# Designing a nanobody against an antibiotic biosynthesis monooxygenase

The target, an antibiotic biosynthesis monooxygenase from Actinomycetes: MPTVVATIWPKAEHRQAVVDVFRAVVPKVHEEDGCELYALHEADDRLVLVEQWTSGDALQAHLDGPTIVELNAGLNGRTERQADVVIMSPVPLGDPGKGVVVG

The starting nanobody, numbered sequentially along its chain: EVQLVESGGGLVQPGGSLRLSCAASGFTFSTSAMAWFRQAPGKEREGVSGIHTKNDSTYYADSVKGRFTISSDNAKNTVYLQMNSLRPEDTAVYYCARLDIEKNGGTYSFFNWYWGKGTLVTVSS

Structure prediction before any mutation:
């Protein structure tokens, strides 16, 4: 069950436009098979997406799907740098409700 | 080296049709995220349509939905954009683009667009 953290650095003048792209795309991603979590978070200078997928195959289907193209087309020219994407496996520790990301 | 070569642009009257082609090389085409963008004079480059060649999943910008159709041919390593019911506001340079999604042992992916040189579409009476 892969966990993904994606970091996006919007240009200051485009922050709201980037959030608006996610407003259009996030509901579509939530309809994709195997999407357990796809949650956008905001910090001072970046946006962070926390994701959970049922399997590597579900994640690959997402990466092969239309929402990735739509998202990245909408982000084009609106970011300070390319997105940083980390695909991770859980290291279950302690309380299962607190020690792993749940969708 | 990634190469994307667009063709099929030209002058067409409002209501007319054109078919754009993008011949691709330098990467595995059959598992690629591909898109068409356009840029009109004085405007930002905008996404028009996208396709994933593995499963033919597609998306369309609202402004072209119902009028434009994206498709691919894995045997020819080519992406097409069929543009129907063209309007003057469709006038732009159209770019074929490939989204690079690198997977390195499952620890990093990052996204980079590779661009063709573009083909001009002019819709005018």
């Amino acid at each position: 069950m892969p966990t993904v953290v994606a970091t996006i650095w919007p240009k200051a003048e485009h922050r709201q436009a980037v959030v608006d792209v996610f407003r259009a795309v996030v509901p579509k991603v939530h309809e994709e098979d195997g999407c357990e979590l796809y949650a956008l978070h905001e910090a001072d200078d970046r946006l962070v997406l926390v994701e959970q997928w049922t399997s590597g195959d579900a994640l690959q289907a997402h990466l092969d799907g239309p929402t990735i193209v739509e998202l990245n087309a909408g982000l084009n020219g609106r970011t300070e740098r390319q997105a940083d994407v980390v695909i991770m496996s859980p290291v279950p520790l302690g309380d299962p409700g607190k020690g792993v990301v749940v969708g | 080296e990634v190469q994307l070569v667009e063709s099929g642009g030209g002058l067409v009257q409002p209501g007319g049709s054109l078919r754009l082609s993008c011949a691709a090389s330098g990467f595995t085409f059959s598992t690629s995220a591909m898109a068409w963008f356009r840029q009109a004079p004085g405007k930002e480059r905008e996404g028009v349509s996208g396709i994933h060649t593995k499963n033919d999943s597609t998306y369309y910008a609202d402004s072209v939905k119902g009028r434009f159709t994206i498709s691919s041919d894995n045997a020819k390593n080519t992406v097409y954009l069929q543009m129907n019911s063209l309007r003057p506001e469709d006038t732009a340079v159209y770019y074929c683009a490939r989204l690079d999604i690198e997977k390195n042992g499952g620890t990093y992916s990052f996204f980079n667009w590779y661009w063709g040189k573009g083909t001009l579409v002019t819709v005018s009476s």

All structures and outcomes here are computed from predicted complexes, and none is measured.

## S57G

The binder's S57, in CDR2, rests against target P66. Would swapping the starting design for S57G improve predicted binding?

Yes, by a large margin, and this candidate becomes the parent. Glycine hardly reaches P66, but binder E44 gains a salt bridge to target R78 and binder N55 a hydrogen bond to the target's D64 backbone, while some other contacts go. Glycine's small size and flexibility may let the binder settle differently.

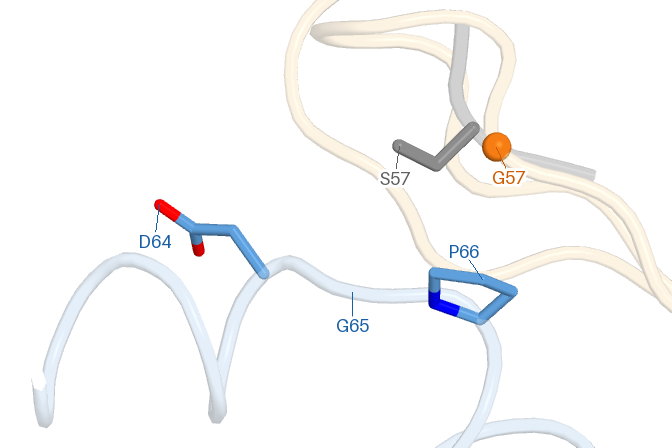
S57G beside target D64, G65 and P66, with the old side chain gray, the new one orange and target residues blue. Here and below, any dashes link polar atoms that lie close in one sampled model; the discussion ignores those that don't recur across predictions.

## A35M

In CDR1, A35 only grazes target V69. Could A35M give the binder a tighter hold?

No, the predicted hold is far looser. No reliable bound arrangement emerges, perhaps because methionine is too long for the space.

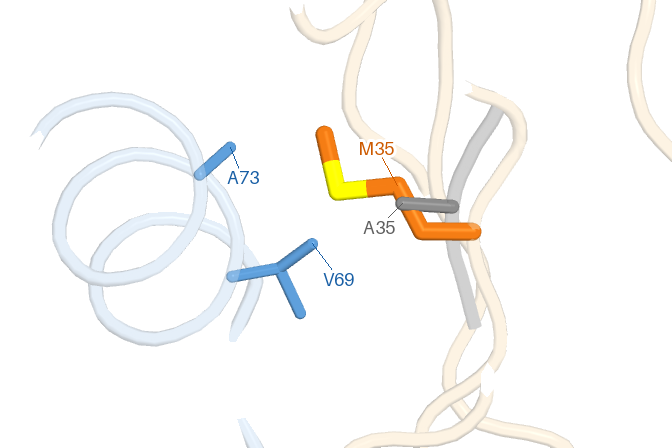
A35M with target V69 and A73.

## L99F

L99, in CDR3, lies against target N72. Suppose it becomes phenylalanine: is that an upgrade?

No, it is a large predicted downgrade. The ring touches target I68, V69 and N72, but binder Y108 loses contacts with the target's L63, V85 and I87 as other CDR3 contacts form. The added bulk may shift the loop, so touching more residues need not help.

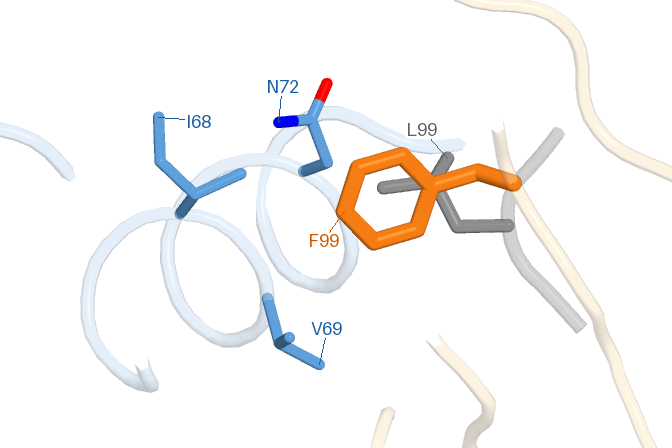
L99F with target I68, V69 and N72.

## F110N

CDR3's F110 packs against target I68 and V85. Is binding preserved, improved or reduced by F110N?

Predicted binding is sharply reduced, and the binder's placement becomes uncertain. A small polar amide is probably a poor substitute for a ring between two hydrophobic side chains.

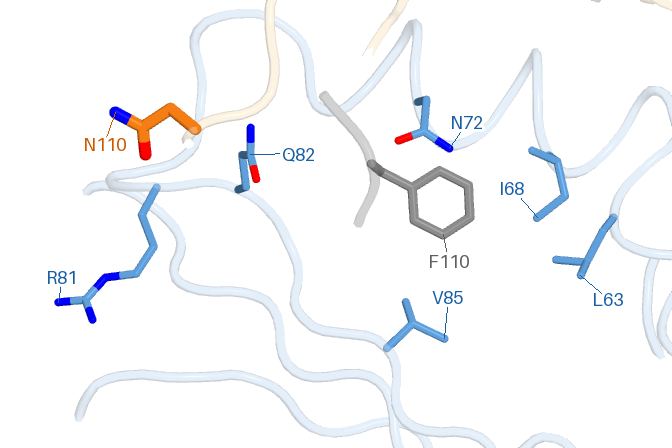
F110N laid onto the parent's pose, with target L63, I68, N72, R81, Q82 and V85.

## T58K

T58, in CDR2, just brushes target P66. Does T58K make the association less stable?

No, predicted stability is about the same, and the parent stays. Lysine also barely reaches P66, suggesting that this side chain contributes little.

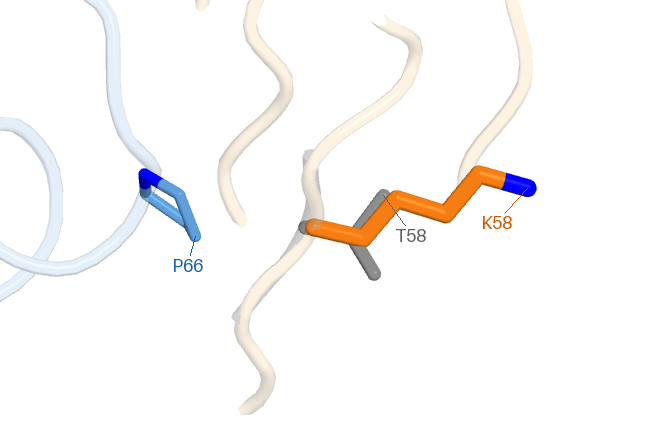
T58K with target P66.

## Y59E

CDR2's Y59 lies across V69, E70 and A73 on a target helix. Does Y59E compromise binding?

Yes, severely in the prediction, which settles on no convincing complex. Losing the broad ring is a likely cause, and a negative charge near target E70 may add to the cost.

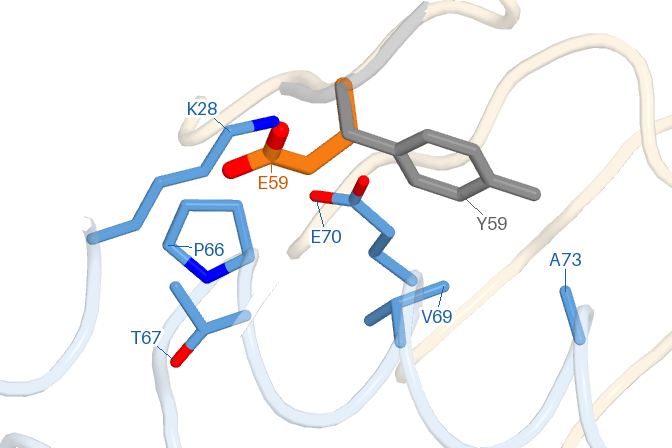
Y59E laid onto the parent's pose, with target K28, P66, T67, V69, E70 and A73.

## Y108N

Y108, in CDR3, hydrogen-bonds to target Q60, packs against L63, V85 and I87, and pairs its backbone with that of V85. Would Y108N improve on the parent?

No, it is predicted to be a lateral change and is not kept. Asparagine hydrogen-bonds to target D84, and binder S109 takes over the backbone bond to target V85. These new bonds may offset the lost packing.

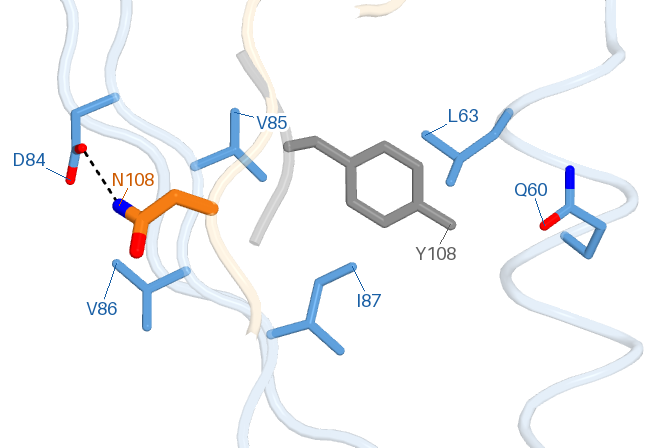
Y108N with target Q60, L63, D84, V85, V86 and I87.

## Y108R

Could arginine in place of the same tyrosine, with its contacts to target Q60, L63, V85 and I87, tighten the hold?

No, the modelled hold stays similar, so tyrosine remains. Arginine forms a salt bridge with target D84, and binder T107 pairs backbones with target I87, while binder Y59 loses target A73. The loop appears able to trade one set of contacts for another.

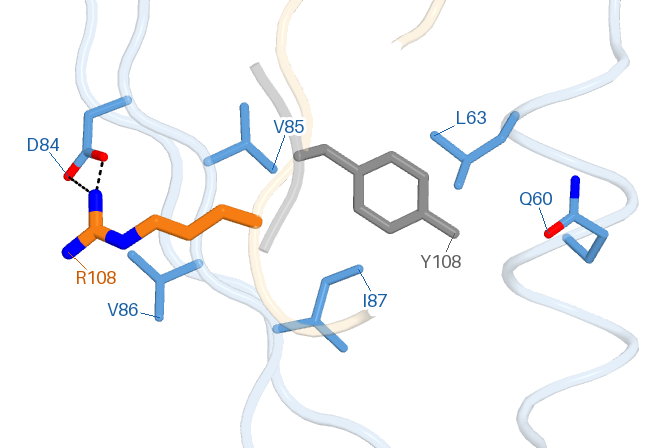
Y108R with target Q60, L63, D84, V85, V86 and I87.

## W113Q

CDR3's W113 hydrogen-bonds to the backbone of target N72 and packs against N72, A73 and N76. Would W113Q be an upgrade?

No, it is a steep predicted downgrade, with no dependable binding geometry. Glutamine can donate a hydrogen bond, but presumably cannot replace tryptophan's wide, flat surface.

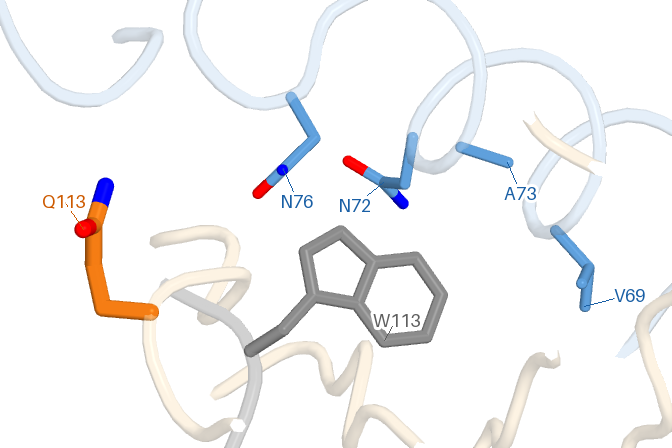
W113Q with target V69, N72, A73 and N76.

## L99H

The parent's L99 still touches target N72. Is binding preserved, improved or reduced by L99H?

It is greatly reduced in the prediction, and the docking is uncertain. Both a polar ring and a nonpolar one fare badly here, suggesting that leucine's shape matters.

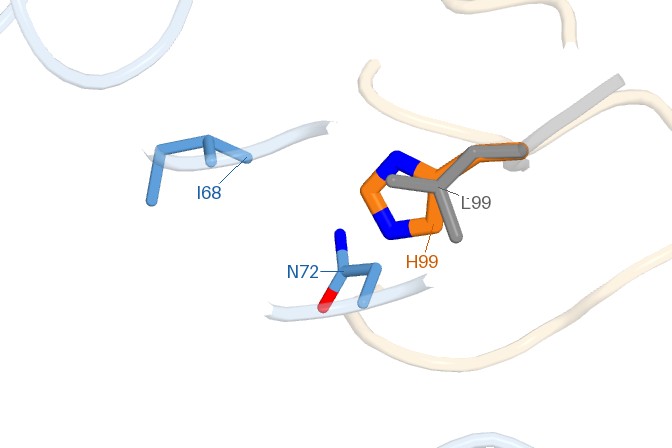
L99H with target I68 and N72.

## G50Y

G50, in CDR2, makes only faint contact with target V69. Does G50Y destabilize the association?

Yes, the association is expected to be far less stable, and no clear bound position emerges. As at binder A35, a faint contact with V69 apparently does not mean there is room for a large side chain.

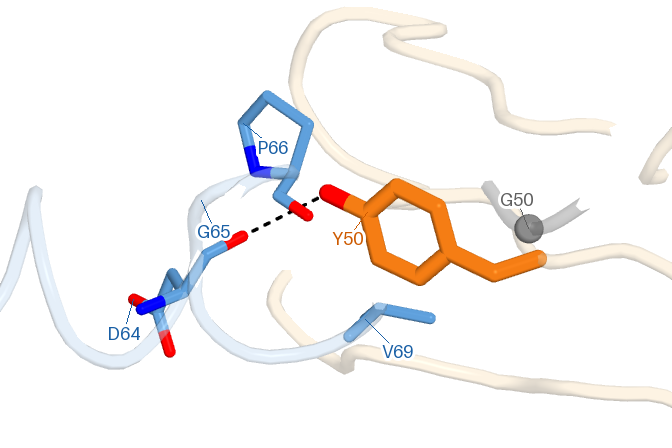
G50Y with target D64, G65, P66 and V69.

## Y59K

Y59K puts a positive charge where the binder's ring covers target V69, E70 and A73. Does it compromise binding?

Yes, predicted binding suffers badly, and the complex is poorly defined. Lysine might in principle pair with target E70, but with both charges faring poorly, the missing ring is the likelier explanation.

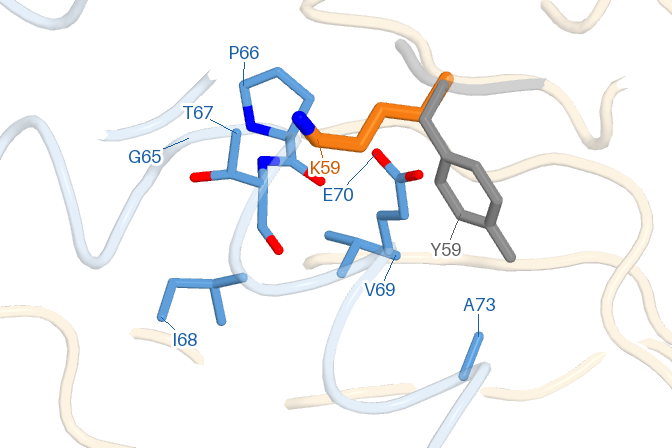
Y59K laid onto the parent's pose, with target G65, P66, T67, I68, V69, E70 and A73.

## Y59V

Would a small hydrophobic valine, replacing Y59 over target V69, E70 and A73, improve on the parent?

No, it is a major predicted setback. Valine keeps V69 and E70 but misses A73, and binder Y108 loses target L63. Binder H52 regains a bond to the target's D64 backbone, which seemingly cannot make up for the smaller packing surface.

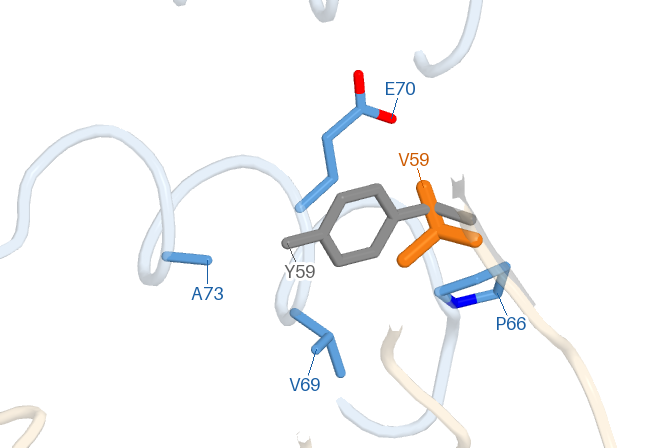
Y59V with target P66, V69, E70 and A73.

## W113S

Could serine in place of W113, which covers target N72, A73 and N76, give a tighter hold?

No, the computed hold is much looser, with no trustworthy placement. Like glutamine, serine probably leaves too much of this patch uncovered.

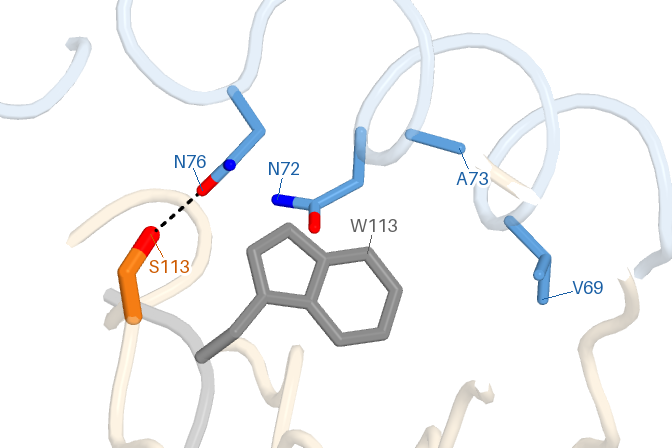
W113S with target V69, N72, A73 and N76.

## G106T

CDR3's G106 makes a backbone hydrogen bond with target I87. Suppose it becomes threonine: is that an upgrade?

No, the prediction is more of a wash, and glycine stays. Threonine only skims I87 and the bond is lost, so that bond appears dispensable.

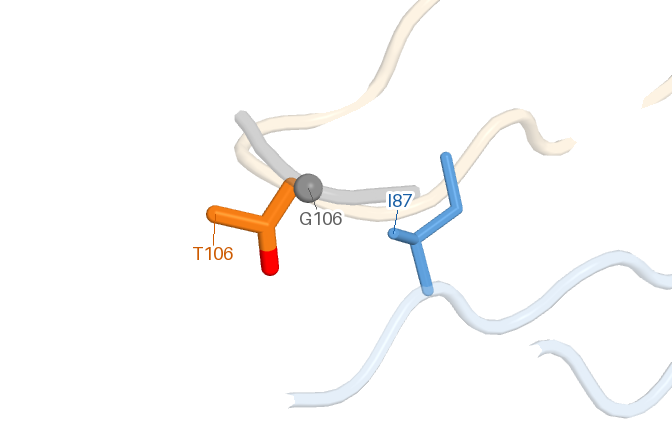
G106T with target I87.

## Y59L

Y59L sets a larger aliphatic side chain where tyrosine meets target V69, E70 and A73. Is binding preserved, improved or reduced?

Predicted binding is heavily reduced, and the binder finds no well-defined position. Taken with valine, this suggests that hydrophobicity alone cannot replace tyrosine's flat shape and reach.

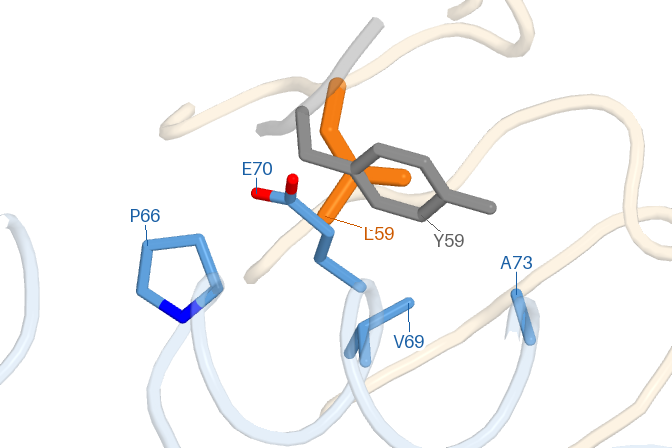
Y59L with target P66, V69, E70 and A73.

## H52Q

H52, in CDR2, rests against target D64. Does H52Q make the association less stable?

No, it is predicted to become more stable, and this candidate is the new parent. Glutamine hydrogen-bonds to the backbone of target L63, D64 and G65 and packs against D64, G65 and V69. Its flexible amide likely reaches these backbone groups better than a rigid ring can. In CDR3, Y108 trades target L63 and I87 for D84, and the backbone bond to target V85 passes to binder S109.

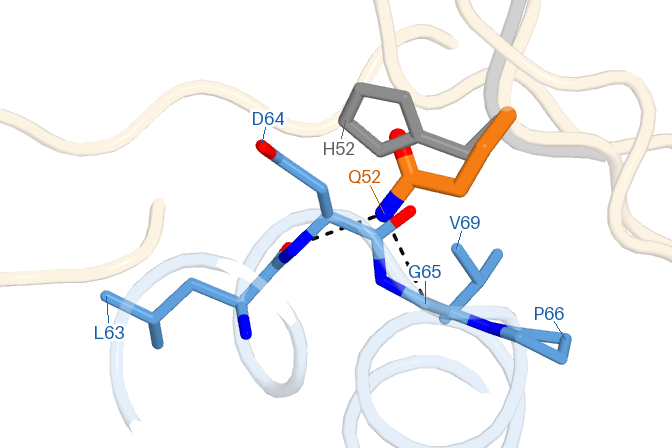
H52Q with target L63, D64, G65, P66 and V69.

## S109I

CDR3's S109 now meets the target through that backbone bond to V85. Does S109I compromise binding?

It doesn't; it strengthens predicted binding and is kept. Isoleucine retains the bond and packs against target L63, V85 and I87, while binder F111 gains target L63, I68 and a bond to Q82. Covering this hydrophobic patch probably outweighs the losses, which include hydrogen bonds from binder Q52 to target D64 and binder N112 to target Q82.

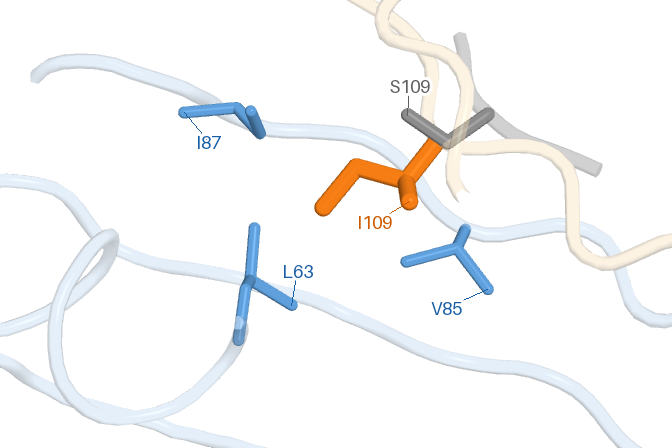
S109I with target L63, V85 and I87.

## The final design

The best design combines S57G, H52Q and S109I and is predicted to bind far better than the start, with a confidently modelled interface.

Its sequence: EVQLVESGGGLVQPGGSLRLSCAASGFTFSTSAMAWFRQAPGKEREGVSGIQTKNDGTYYADSVKGRFTISSDNAKNTVYLQMNSLRPEDTAVYYCARLDIEKNGGTYIFFNWYWGKGTLVTVSS

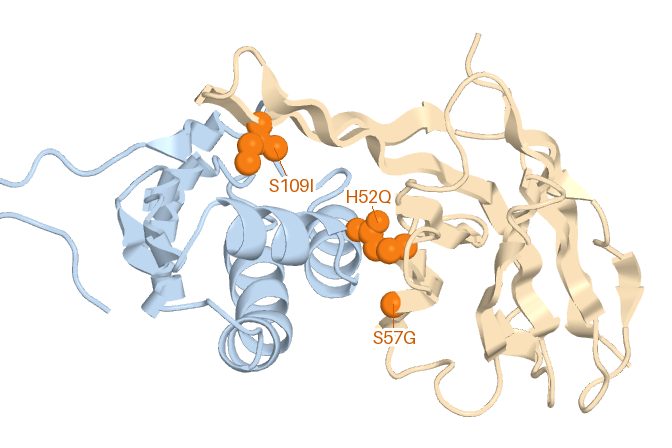
The final complex, with the target pale blue, the binder pale orange and side chains that differ from the start as orange spheres.

## What does this target want from a binder?

Along the target's V69 to N76 stretch, the predictions favor broad aromatics at binder Y59 and W113, with leucine at 99 against target N72. At the hydrophobic patch of target L63, I68, V85 and I87, they favor nonpolar side chains: binder I109, whose backbone also pairs with the target strand, and F110, whose importance was tested on an earlier parent.

Around target L63 to P66, they favor glutamine at binder 52 for backbone hydrogen bonds and glycine at 57. Salt bridges from binder E44 to target R78 and binder K54 to target D64 complete the modelled interface, though neither was tested directly. Binder positions 58, 106 and 108 tolerate the changes tried without gaining from them.

The predictions argue against bulk at binder 35 and 50, rings at 99, and replacing the aromatics at 59, 110 or 113 with smaller or charged side chains.